# Building a helical binder against septicolysin

The target is septicolysin from Debaryomycetaceae, shown here as a sequence that may be one domain of the protein. The binder is a 90-residue helical miniprotein.

Target sequence: MKLAEALRIRKDYLSRLRQLESRINDNCSVQEGDEPAENPNELIEQYMSLSSELSNLICNINLSNTQIKFLFGNHEEPKSMTQALAERDQYIRNIEVIRNTTKKGVIKRDMYSRSEIKFVSTVKVKDYQHLLDKLAQQLRILDTKIQEQNWLSDLITEVT

Starting binder sequence: NHGGNLKLSDEQEKAIRQIFEGVNNHDEEKVGEAYKKLRKLSDNEDLYIKLVQGADKLMALQDKLEPDEPVSEEDVEKVYDAAIKDIRAL

The predicted pose of the binder on its target:
Amino acid sequence: MKLAEALRIRKDYLSRLRQLESRINDNCSVQEGDEPAENPNELIEQYMSLSSELSNLICNINLSNTQIKFLFGNHEEPKSMTQALAERDQYIRNIEVIRNTTKKGVIKRDMYSRSEIKFVSTVKVKDYQHLLDKLAQQLRILDTKIQEQNWLSDLITEVT
Amino acid sequence: NHGGNLKLSDEQEKAIRQIFEGVNNHDEEKVGEAYKKLRKLSDNEDLYIKLVQGADKLMALQDKLEPDEPVSEEDVEKVYDAAIKDIRAL
Repeated sequence: MKLAEALRIRKDYLSRLRQLESRINDNCSVQEGDEPAENPNELIEQYMSLSSELSNLICNINLSNTQIKFLFGNHEEPKSMTQALAERDQYIRNIEVIRNTTKKGVIKRDMYSRSEIKFVSTVKVKDYQHLLDKLAQQLRILDTKIQEQNWLSDLITEVT
Repeated sequence: NHGGNLKLSDEQEKAIRQIFEGVNNHDEEKVGEAYKKLRKLSDNEDLYIKLVQGADKLMALQDKLEPDEPVSEEDVEKVYDAAIKDIRAL
């Protein structure tokens, strides 16, 4: 099984667990004189069985992420999928803080207080907007390489 | 500049089509092989960005269906044609 498909199955398991939780909640109590549409004890057994399967899949995905290596970014040698995912998160964090900084710098430059207190920008908004464009492009390239690699790599399973 | 003009070889178009068909049919080996072939033919990162965006749209359509139920050939062709148009505009 490819890592891309394993990630899709994980998403399906999470969705099915949420649906089972909702069905359990709908059947835990009923109006006096009524019966539940489904047996909540059977639904809980199904939930716990699927939850165990999800835990095994998560372990195998995490194992695979540490062992899969490929070239990305400016690295001269292959690095792990774990490293690629961490660098993707770093791009997201840096973009968000810089976007918020430029947004607040522009707003402060265009605003004044009726109490005669003036706000001024303390940041070079134009330079940070250029940096945002570069970081956004690098993030798109990295994310594209990660998604491609998910189709190239087999899920590594460890038998316990 | 104005209006991209990226030319795709027949081999490149065939590999891109194989990715969309493989994703729709859950043929994981076909998808992986098609990516390997395409990387030997093109290093254009913007092409891969547009390709992945198109594949994500196809997978979003699959999420609305039963497991292993393929998206209709008509809808696959629409998503493929949109992705090819975006790639050619580079």

## The site and the starting interface

The binder sits against two helical stretches of the target. One, near the N-terminus, offers Ala4, Glu5, Arg8 and Lys11, with Lys2 in the loop just before it. The other, near the C-terminus, runs from Arg140 through Thr144, Gln147 and Glu148 to Trp151 and Leu152. The surface is therefore mixed: a large exposed tryptophan, some small or greasy patches, and many charges of both signs.

In the starting model, three binder residues gather around target Trp151: Val23 on helix 1, and Val31 and Tyr35 on helix 2. Glu28 spans Lys2, Glu5 and Trp151, and Arg39 forms a salt bridge with Glu148. On helix 3, Ile49 rests against Arg140, Val52 covers Thr144 and Gln147, Glu45 pairs with Lys145, and Asp63 pairs with Lys11.

The structures and the verdicts on binding are both computed; nobody has measured either. Each trial below changes the running best, meaning the best design so far, which at first is the starting binder.

## Trial 1: Ile49 to Val

Ile49 lies on helix 3 of the binder, with its side chain against target Arg140. The mutation removes one methylene group and keeps the residue greasy.

With Ile49 to Val, the binder likely ranks far below the running best, which stays as it was. The model no longer places the binder on the target with confidence, so there are no new contacts to read. Lost hydrophobic bulk may contribute, but so small a trim hardly accounts for so large a predicted drop.

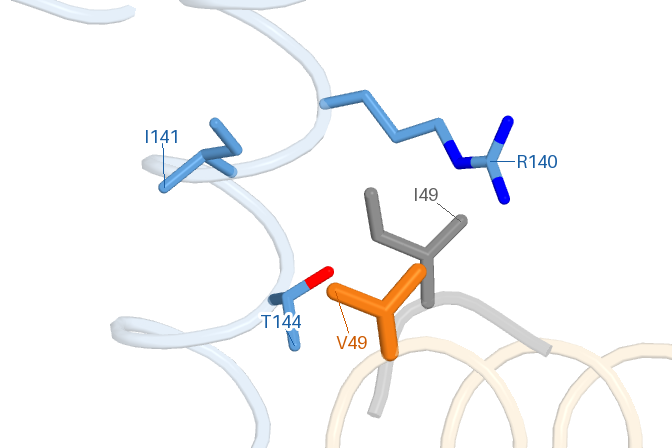
Close-up of Ile49 to Val, with the old side chain gray, the new one orange, and target residues Arg140, Ile141 and Thr144 blue. Throughout, dashed lines are the polar contacts of just the one model drawn; the discussion ignores those that don't recur across predictions.

## Trial 2: Val23 to Ile

Val23, on helix 1 of the binder, packs against target Trp151. The mutation makes the side chain slightly larger.

Binding after Val23 to Ile is predicted to be stronger, and the mutation is carried forward. Ile23 still packs on Trp151, and binder Asp46 now hydrogen-bonds to target Gln137. The likely reason is that a larger aliphatic side chain covers more of the tryptophan.

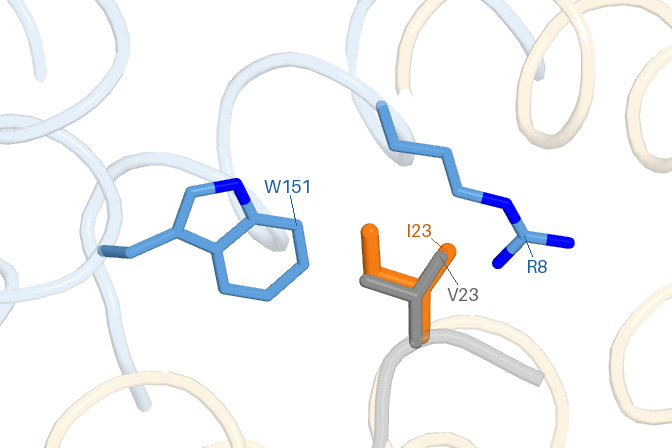
Close-up of Val23 to Ile, with the old side chain gray, the new one orange, and target residues Arg8 and Trp151 blue.

## Trial 3: His26 to Tyr and Ile49 to Lys

In the running best, His26, in the loop between helices 1 and 2, hydrogen-bonds to target Glu5. Ile49 again lies against target Arg140. One mutation brings in a larger aromatic ring, the other a positive charge.

If the binder undergoes His26 to Tyr and Ile49 to Lys, its complex with the target is predicted to form far less readily, so neither is kept. No trustworthy placement remains from which to read contacts. Lysine facing Arg140 would set two positive charges against each other, a plausible cause, though the pair was not separated.

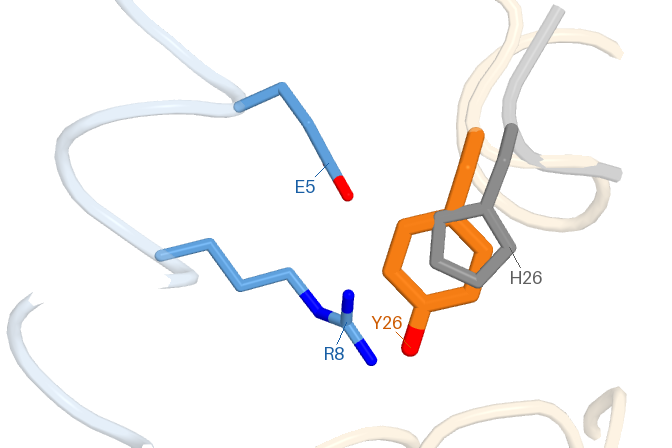
Close-up of His26 to Tyr, laid onto the earlier design's pose, with the old side chain gray, the new one orange, and target residues Glu5 and Arg8 blue.

## Trial 4: Ile84 to Leu

Ile84 is on helix 4 of the binder and has no steady contact with the target. Leucine is the same size, with a different branching pattern.

With Ile84 to Leu, the binder likely ranks alongside the running best, which is left unchanged. Leu84 does not reach the target either. Elsewhere, binder Asp56 now lies near target Asp143, a pairing of like charges. A conservative swap away from the interface would be expected to matter little.

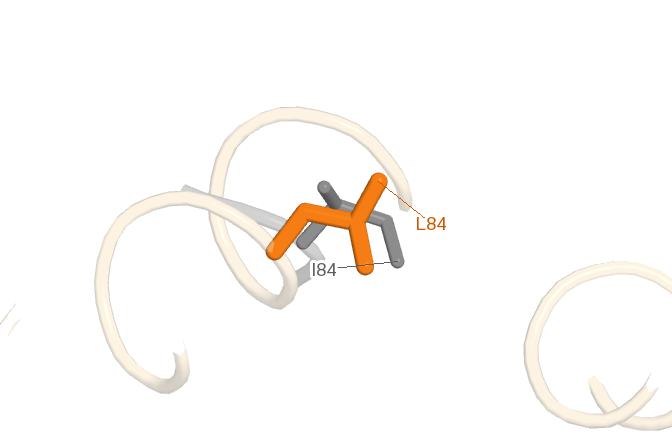
Close-up of Ile84 to Leu, with the old side chain gray and the new one orange; no target residue is close enough to be drawn.

## Trial 5: Ile49 to Phe and Val52 to Trp

Both residues are on helix 3 of the binder. Ile49 packs on target Arg140, and Val52 packs on Thr144 and Gln147. Both mutations replace a compact aliphatic side chain with a bulky aromatic one.

Binding after Ile49 to Phe and Val52 to Trp is predicted to be weaker, and the running best stands. Phe49 keeps its place on Arg140, while Trp52 moves onto Gln147 and Trp151. Binder Tyr35 gives up its packing on Trp151 for a hydrogen bond to Glu148, and Asp46 loses its bond to Gln137. The added bulk probably crowds neighbors that already fit; which mutation costs more is unknown.

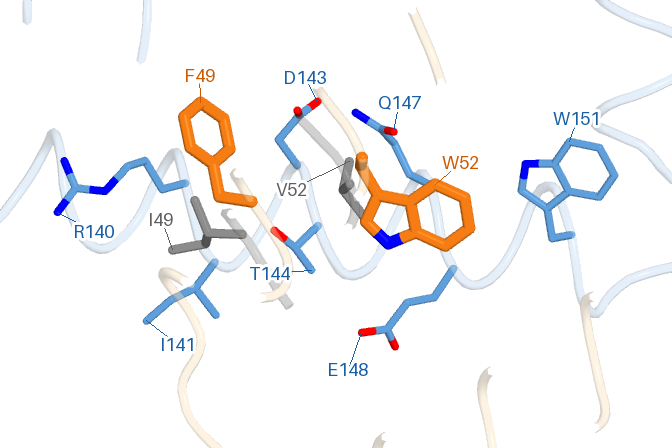
Close-up of Val52 to Trp and Ile49 to Phe, with old side chains gray, new ones orange, and target residues Arg140, Ile141, Asp143, Thr144, Gln147, Glu148 and Trp151 blue.

## Trial 6: Asp46 to Thr and Tyr48 to Gln

Asp46, on helix 3 of the binder, hydrogen-bonds to target Gln137. Its neighbor Tyr48 makes only light contact with Thr144 and Glu148. The mutations remove a negative charge and an aromatic ring.

If the binder undergoes Asp46 to Thr and Tyr48 to Gln, its complex with the target is expected to form far less readily, and both are dropped. Thr46 finds no steady partner, and Gln48 only grazes Thr144, Lys145 and Glu148. The salt bridge from binder Glu45 to target Lys145 also disappears. Lost polar and charged pairing may explain part of this, but the two mutations cannot be told apart.

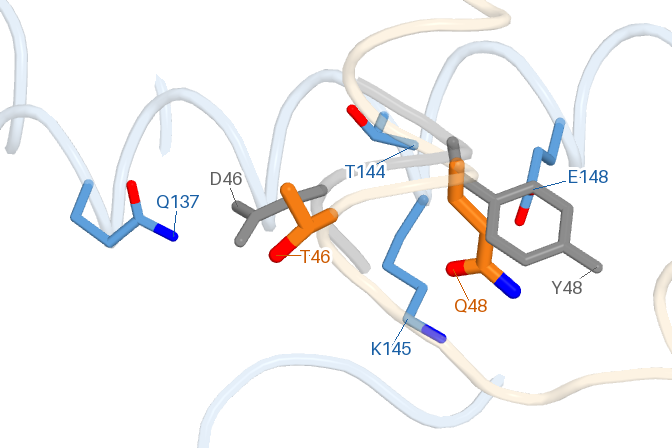
Close-up of Tyr48 to Gln and Asp46 to Thr, with old side chains gray, new ones orange, and target residues Gln137, Thr144, Lys145 and Glu148 blue.

## Trial 7: Arg39 to His and Asp68 to His

Arg39, on helix 2 of the binder, forms a salt bridge with target Glu148 and also sits near Lys145, a like charge. Asp68, in a loop, has no steady contact.

With Arg39 to His and Asp68 to His, the binder likely ranks about level with the running best, which remains in place. His39 hydrogen-bonds to Glu148, and His68 brushes Glu5, while the salt bridge between binder Glu45 and target Lys145 is lost. Histidine can still offer Glu148 a polar partner, which may be why little changes.

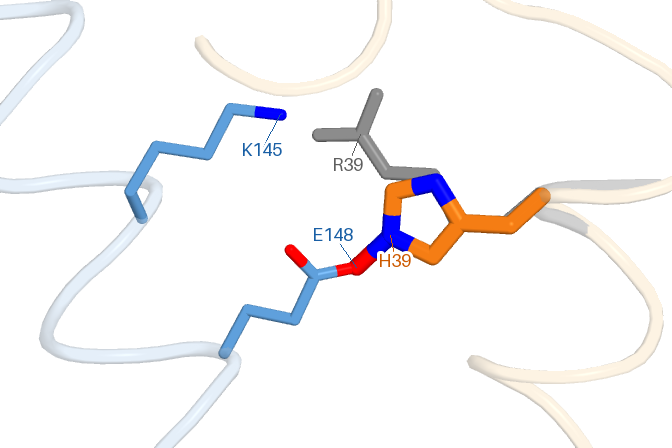
Close-up of Arg39 to His, with the old side chain gray, the new one orange, and target residues Lys145 and Glu148 blue.

## Trial 8: His2 to Asn

His2 is in the loop at the start of the binder and has no steady contact with the target. Asparagine is smaller and still polar.

Binding after His2 to Asn is predicted to be about the same, and the mutation is not adopted. Asn2 has no steady contact either. The hydrogen bond from binder Asp46 to target Gln137 is missing from this model, with no evident penalty. A residue this far from the target would be expected to have little influence.

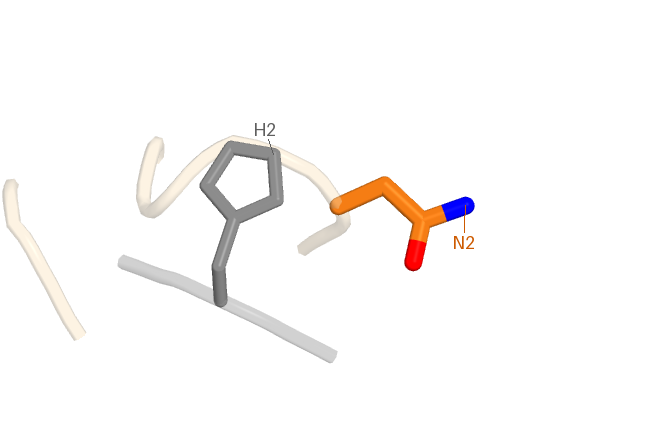
Close-up of His2 to Asn, the old binder laid onto the new pose, with the old side chain gray and the new one orange; no target residue is close enough to be drawn.

## Trial 9: Val31 to Ile

Val31, on helix 2 of the binder, packs on target Trp151, as Ile23 does from helix 1. This is the same kind of enlargement as in trial 2, on a different helix facing the same tryptophan.

If the binder undergoes Val31 to Ile, its complex with the target is predicted to form far less readily, so valine stays. Ile31 still packs on Trp151, but Ile23 no longer does, while binder Arg39 now packs on Glu148. The larger side chain may be competing for space on the tryptophan.

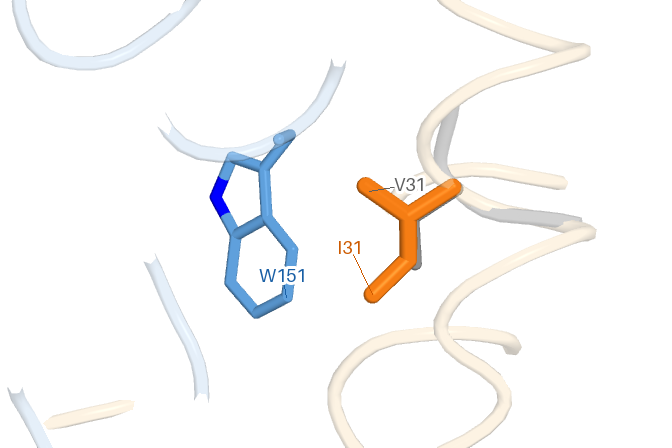
Close-up of Val31 to Ile, with the old side chain gray, the new one orange, and target residue Trp151 blue.

## Trial 10: Gln62 to Glu and Asp68 to Asn

Gln62, near the end of helix 3 of the binder, makes slight contact with target Arg8. Asp68, in the loop beyond, touches nothing steadily. One mutation adds a negative charge and the other removes one.

With Gln62 to Glu and Asp68 to Asn, the binder likely ranks above the running best, and both are carried forward. Glu62 forms a salt bridge with Arg8, and Asn68 lightly touches Asp12. The backbone of binder Ile23 also hydrogen-bonds to Arg8, and His26 packs on Glu5. Opposite charges at Arg8 offer a sensible reason, though Asn68 may contribute too.

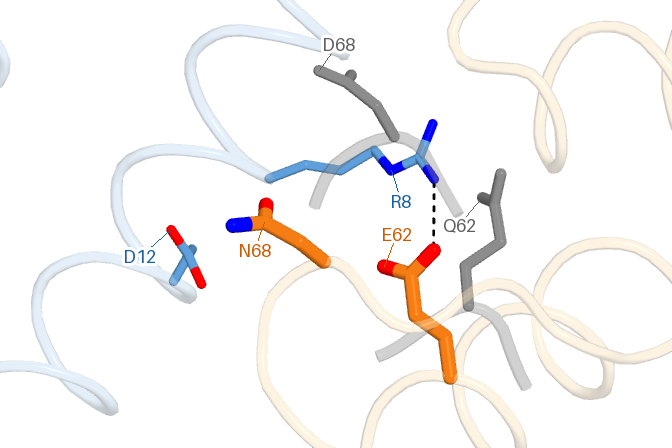
Close-up of Gln62 to Glu and Asp68 to Asn, with old side chains gray, new ones orange, and target residues Arg8 and Asp12 blue.

## Trial 11: Tyr48 to Ile

Tyr48, on helix 3 of the binder, still makes only light contact with target Thr144 and Glu148. The mutation exchanges a large ring bearing a hydroxyl for a compact, purely greasy side chain.

Binding after Tyr48 to Ile is predicted to be stronger, and isoleucine joins the running best. Ile48 packs firmly on Thr144. Binder Ile19 now packs on Trp151 where Ile23 no longer does, and Glu28 gains a salt bridge with Arg8 and packing on Ala4. A compact aliphatic side chain probably suits the small Thr144 better.

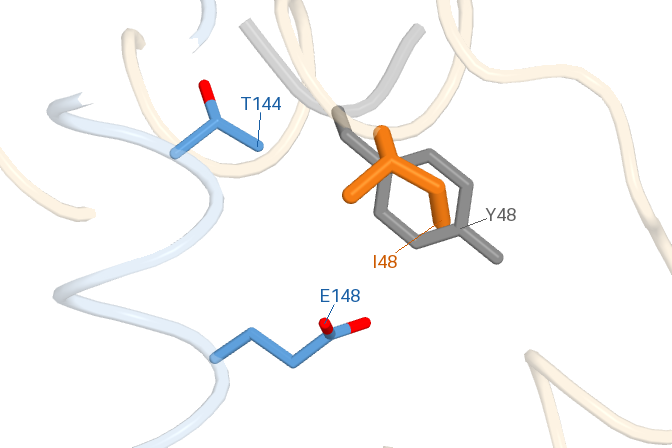
Close-up of Tyr48 to Ile, with the old side chain gray, the new one orange, and target residues Thr144 and Glu148 blue.

## Trial 12: Ile49 to Val

This is the mutation of trial 1, now made in a changed background. Ile49 here packs on target Thr144 rather than Arg140.

If the binder undergoes Ile49 to Val, its complex with the target is predicted to form about as readily, and isoleucine is retained. Val49 also packs on Thr144, and binder Glu45 regains its salt bridge with Lys145. Both side chains are aliphatic and reach the same residue, which fits the small effect. The contrast with trial 1 suggests that the surroundings matter, but the contacts do not show why.

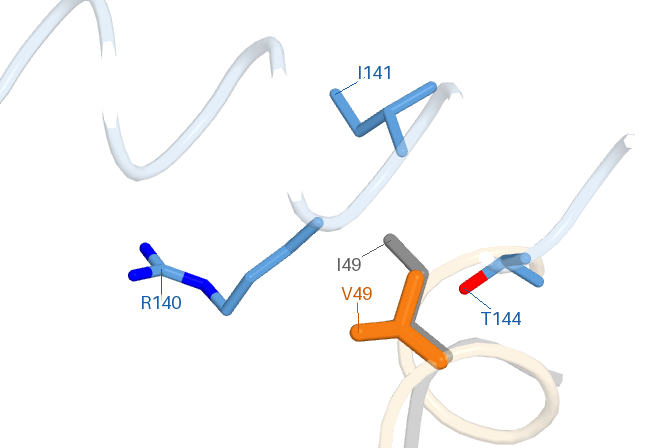
Close-up of Ile49 to Val, with the old side chain gray, the new one orange, and target residues Arg140, Ile141 and Thr144 blue.

## Trial 13: Glu28 to Leu and Leu51 to Phe

Glu28, on helix 2 of the binder, packs on target Lys2, Ala4 and Glu5 and forms a salt bridge with Arg8, despite the like charge of Glu5 nearby. Leu51, on helix 3, makes slight contact with Trp151.

With Glu28 to Leu and Leu51 to Phe, the binder likely ranks far below the running best, and neither is kept. Leu28 still packs on Ala4 and Glu5 but loses the salt bridge. Phe51 packs on Trp151, while binder Ile19 leaves that residue and Ile48 leaves Thr144. Losing the charge pair with Arg8 is a likely cost, but the share due to Phe51 is unknown.

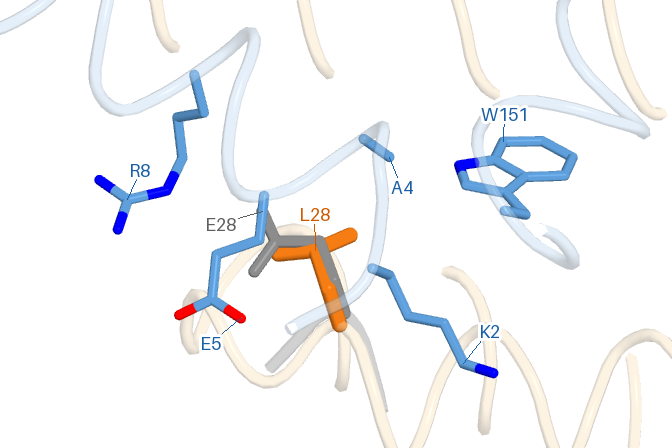
Close-up of Glu28 to Leu, with the old side chain gray, the new one orange, and target residues Lys2, Ala4, Glu5, Arg8 and Trp151 blue.

## Trial 14: Asn1 to Gly

Asn1 is the first residue of the binder and has no steady contact with the target. Glycine removes its side chain altogether.

Binding after Asn1 to Gly is predicted to be about the same, and the running best is unchanged. Gly1 makes no steady contact either, as expected for a chain end away from the interface.

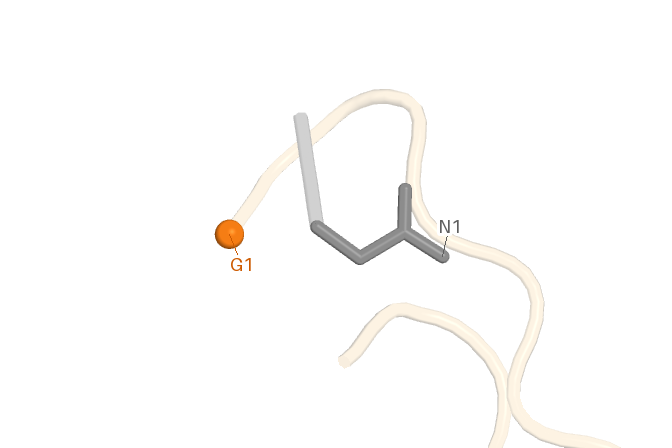
Close-up of Asn1 to Gly, the old binder laid onto the new pose, with the old side chain gray and the new one orange; no target residue is close enough to be drawn.

## Trial 15: Arg39 to Lys and Ala55 to Glu

Arg39, on helix 2 of the binder, makes light contact with target Glu148 in the running best. Ala55, on helix 3, packs on Trp151. One mutation keeps a positive charge, and the other puts a negative charge where a small greasy residue was.

If the binder undergoes Arg39 to Lys and Ala55 to Glu, its complex with the target is predicted to form far less readily, and both are rejected. Lys39 packs on Glu148 and forms a salt bridge with it, yet Glu55 only grazes Gln147 and Trp151. Binder Ile19 and Val52 also lose their packing on Trp151. A charged side chain beside the tryptophan is the likelier problem, though the mutations were not tested apart.

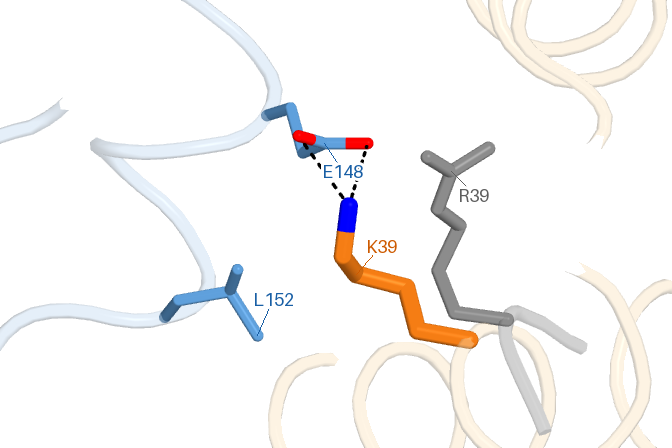
Close-up of Arg39 to Lys, with the old side chain gray, the new one orange, and target residues Glu148 and Leu152 blue.

## The final design

The best design is the one reached in trial 11. It carries Val23 to Ile, Tyr48 to Ile, Gln62 to Glu and Asp68 to Asn, and is predicted to bind far better than the starting binder.

Final binder sequence: NHGGNLKLSDEQEKAIRQIFEGINNHDEEKVGEAYKKLRKLSDNEDLIIKLVQGADKLMALEDKLEPNEPVSEEDVEKVYDAAIKDIRAL

In its model, binder Ile19, Val31, Tyr35, Val52 and Ala55 surround target Trp151. Ile48, Ile49 and Val52 cover Thr144, Glu28 pairs with Arg8, and Asp63 pairs with Lys11. Ile23 and Glu62 are not among the main contacts here, so the final model does not explain the gains that came with them.

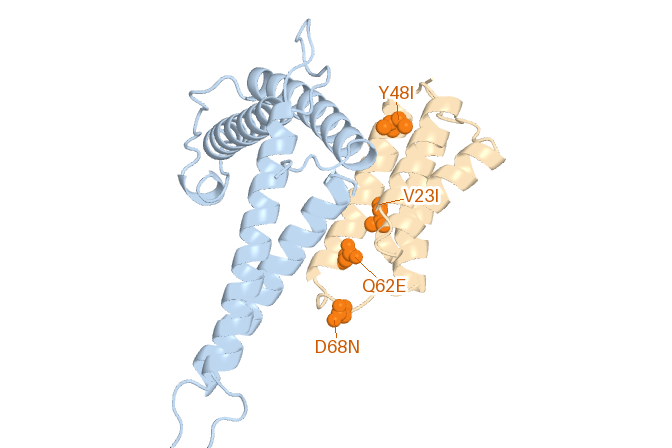
The whole final complex, with the target pale blue, the binder pale orange, and the side chains that differ from the start shown as orange spheres.

## What this target wants from a binder

The predictions favor a snug greasy pocket around target Trp151. Valine serves at binder position 31, where isoleucine is predicted to be far worse, whereas isoleucine is preferred at 23. Small alanine at 55 and valine at 52 belong to the same cluster. Glutamate at 55 and tryptophan at 52 both appear in losing pairs, so the case against them is suggestive rather than isolated.

Around Thr144, compact aliphatic side chains look best. Isoleucine at 48 is favored over tyrosine. Position 49 accepts isoleucine, and valine only in the later background; lysine and phenylalanine there came with losses, each alongside a second mutation.

Toward the target's N-terminal helix, negative charge suits Arg8 and Lys11. That supports keeping glutamate at 28 and aspartate at 63, though 63 was never varied, and glutamate at 62 is favored only in company with asparagine at 68. At 39, facing Glu148, histidine appears tolerable in place of arginine, while lysine's effect remains unresolved.

Positions 1, 2 and 84 lie off the interface, and the changes tried there are predicted to matter little. What to avoid, on this evidence, is extra bulk where the fit around Trp151 is already tight, charge set into its greasy surroundings, and the loss of acidic partners for Arg8.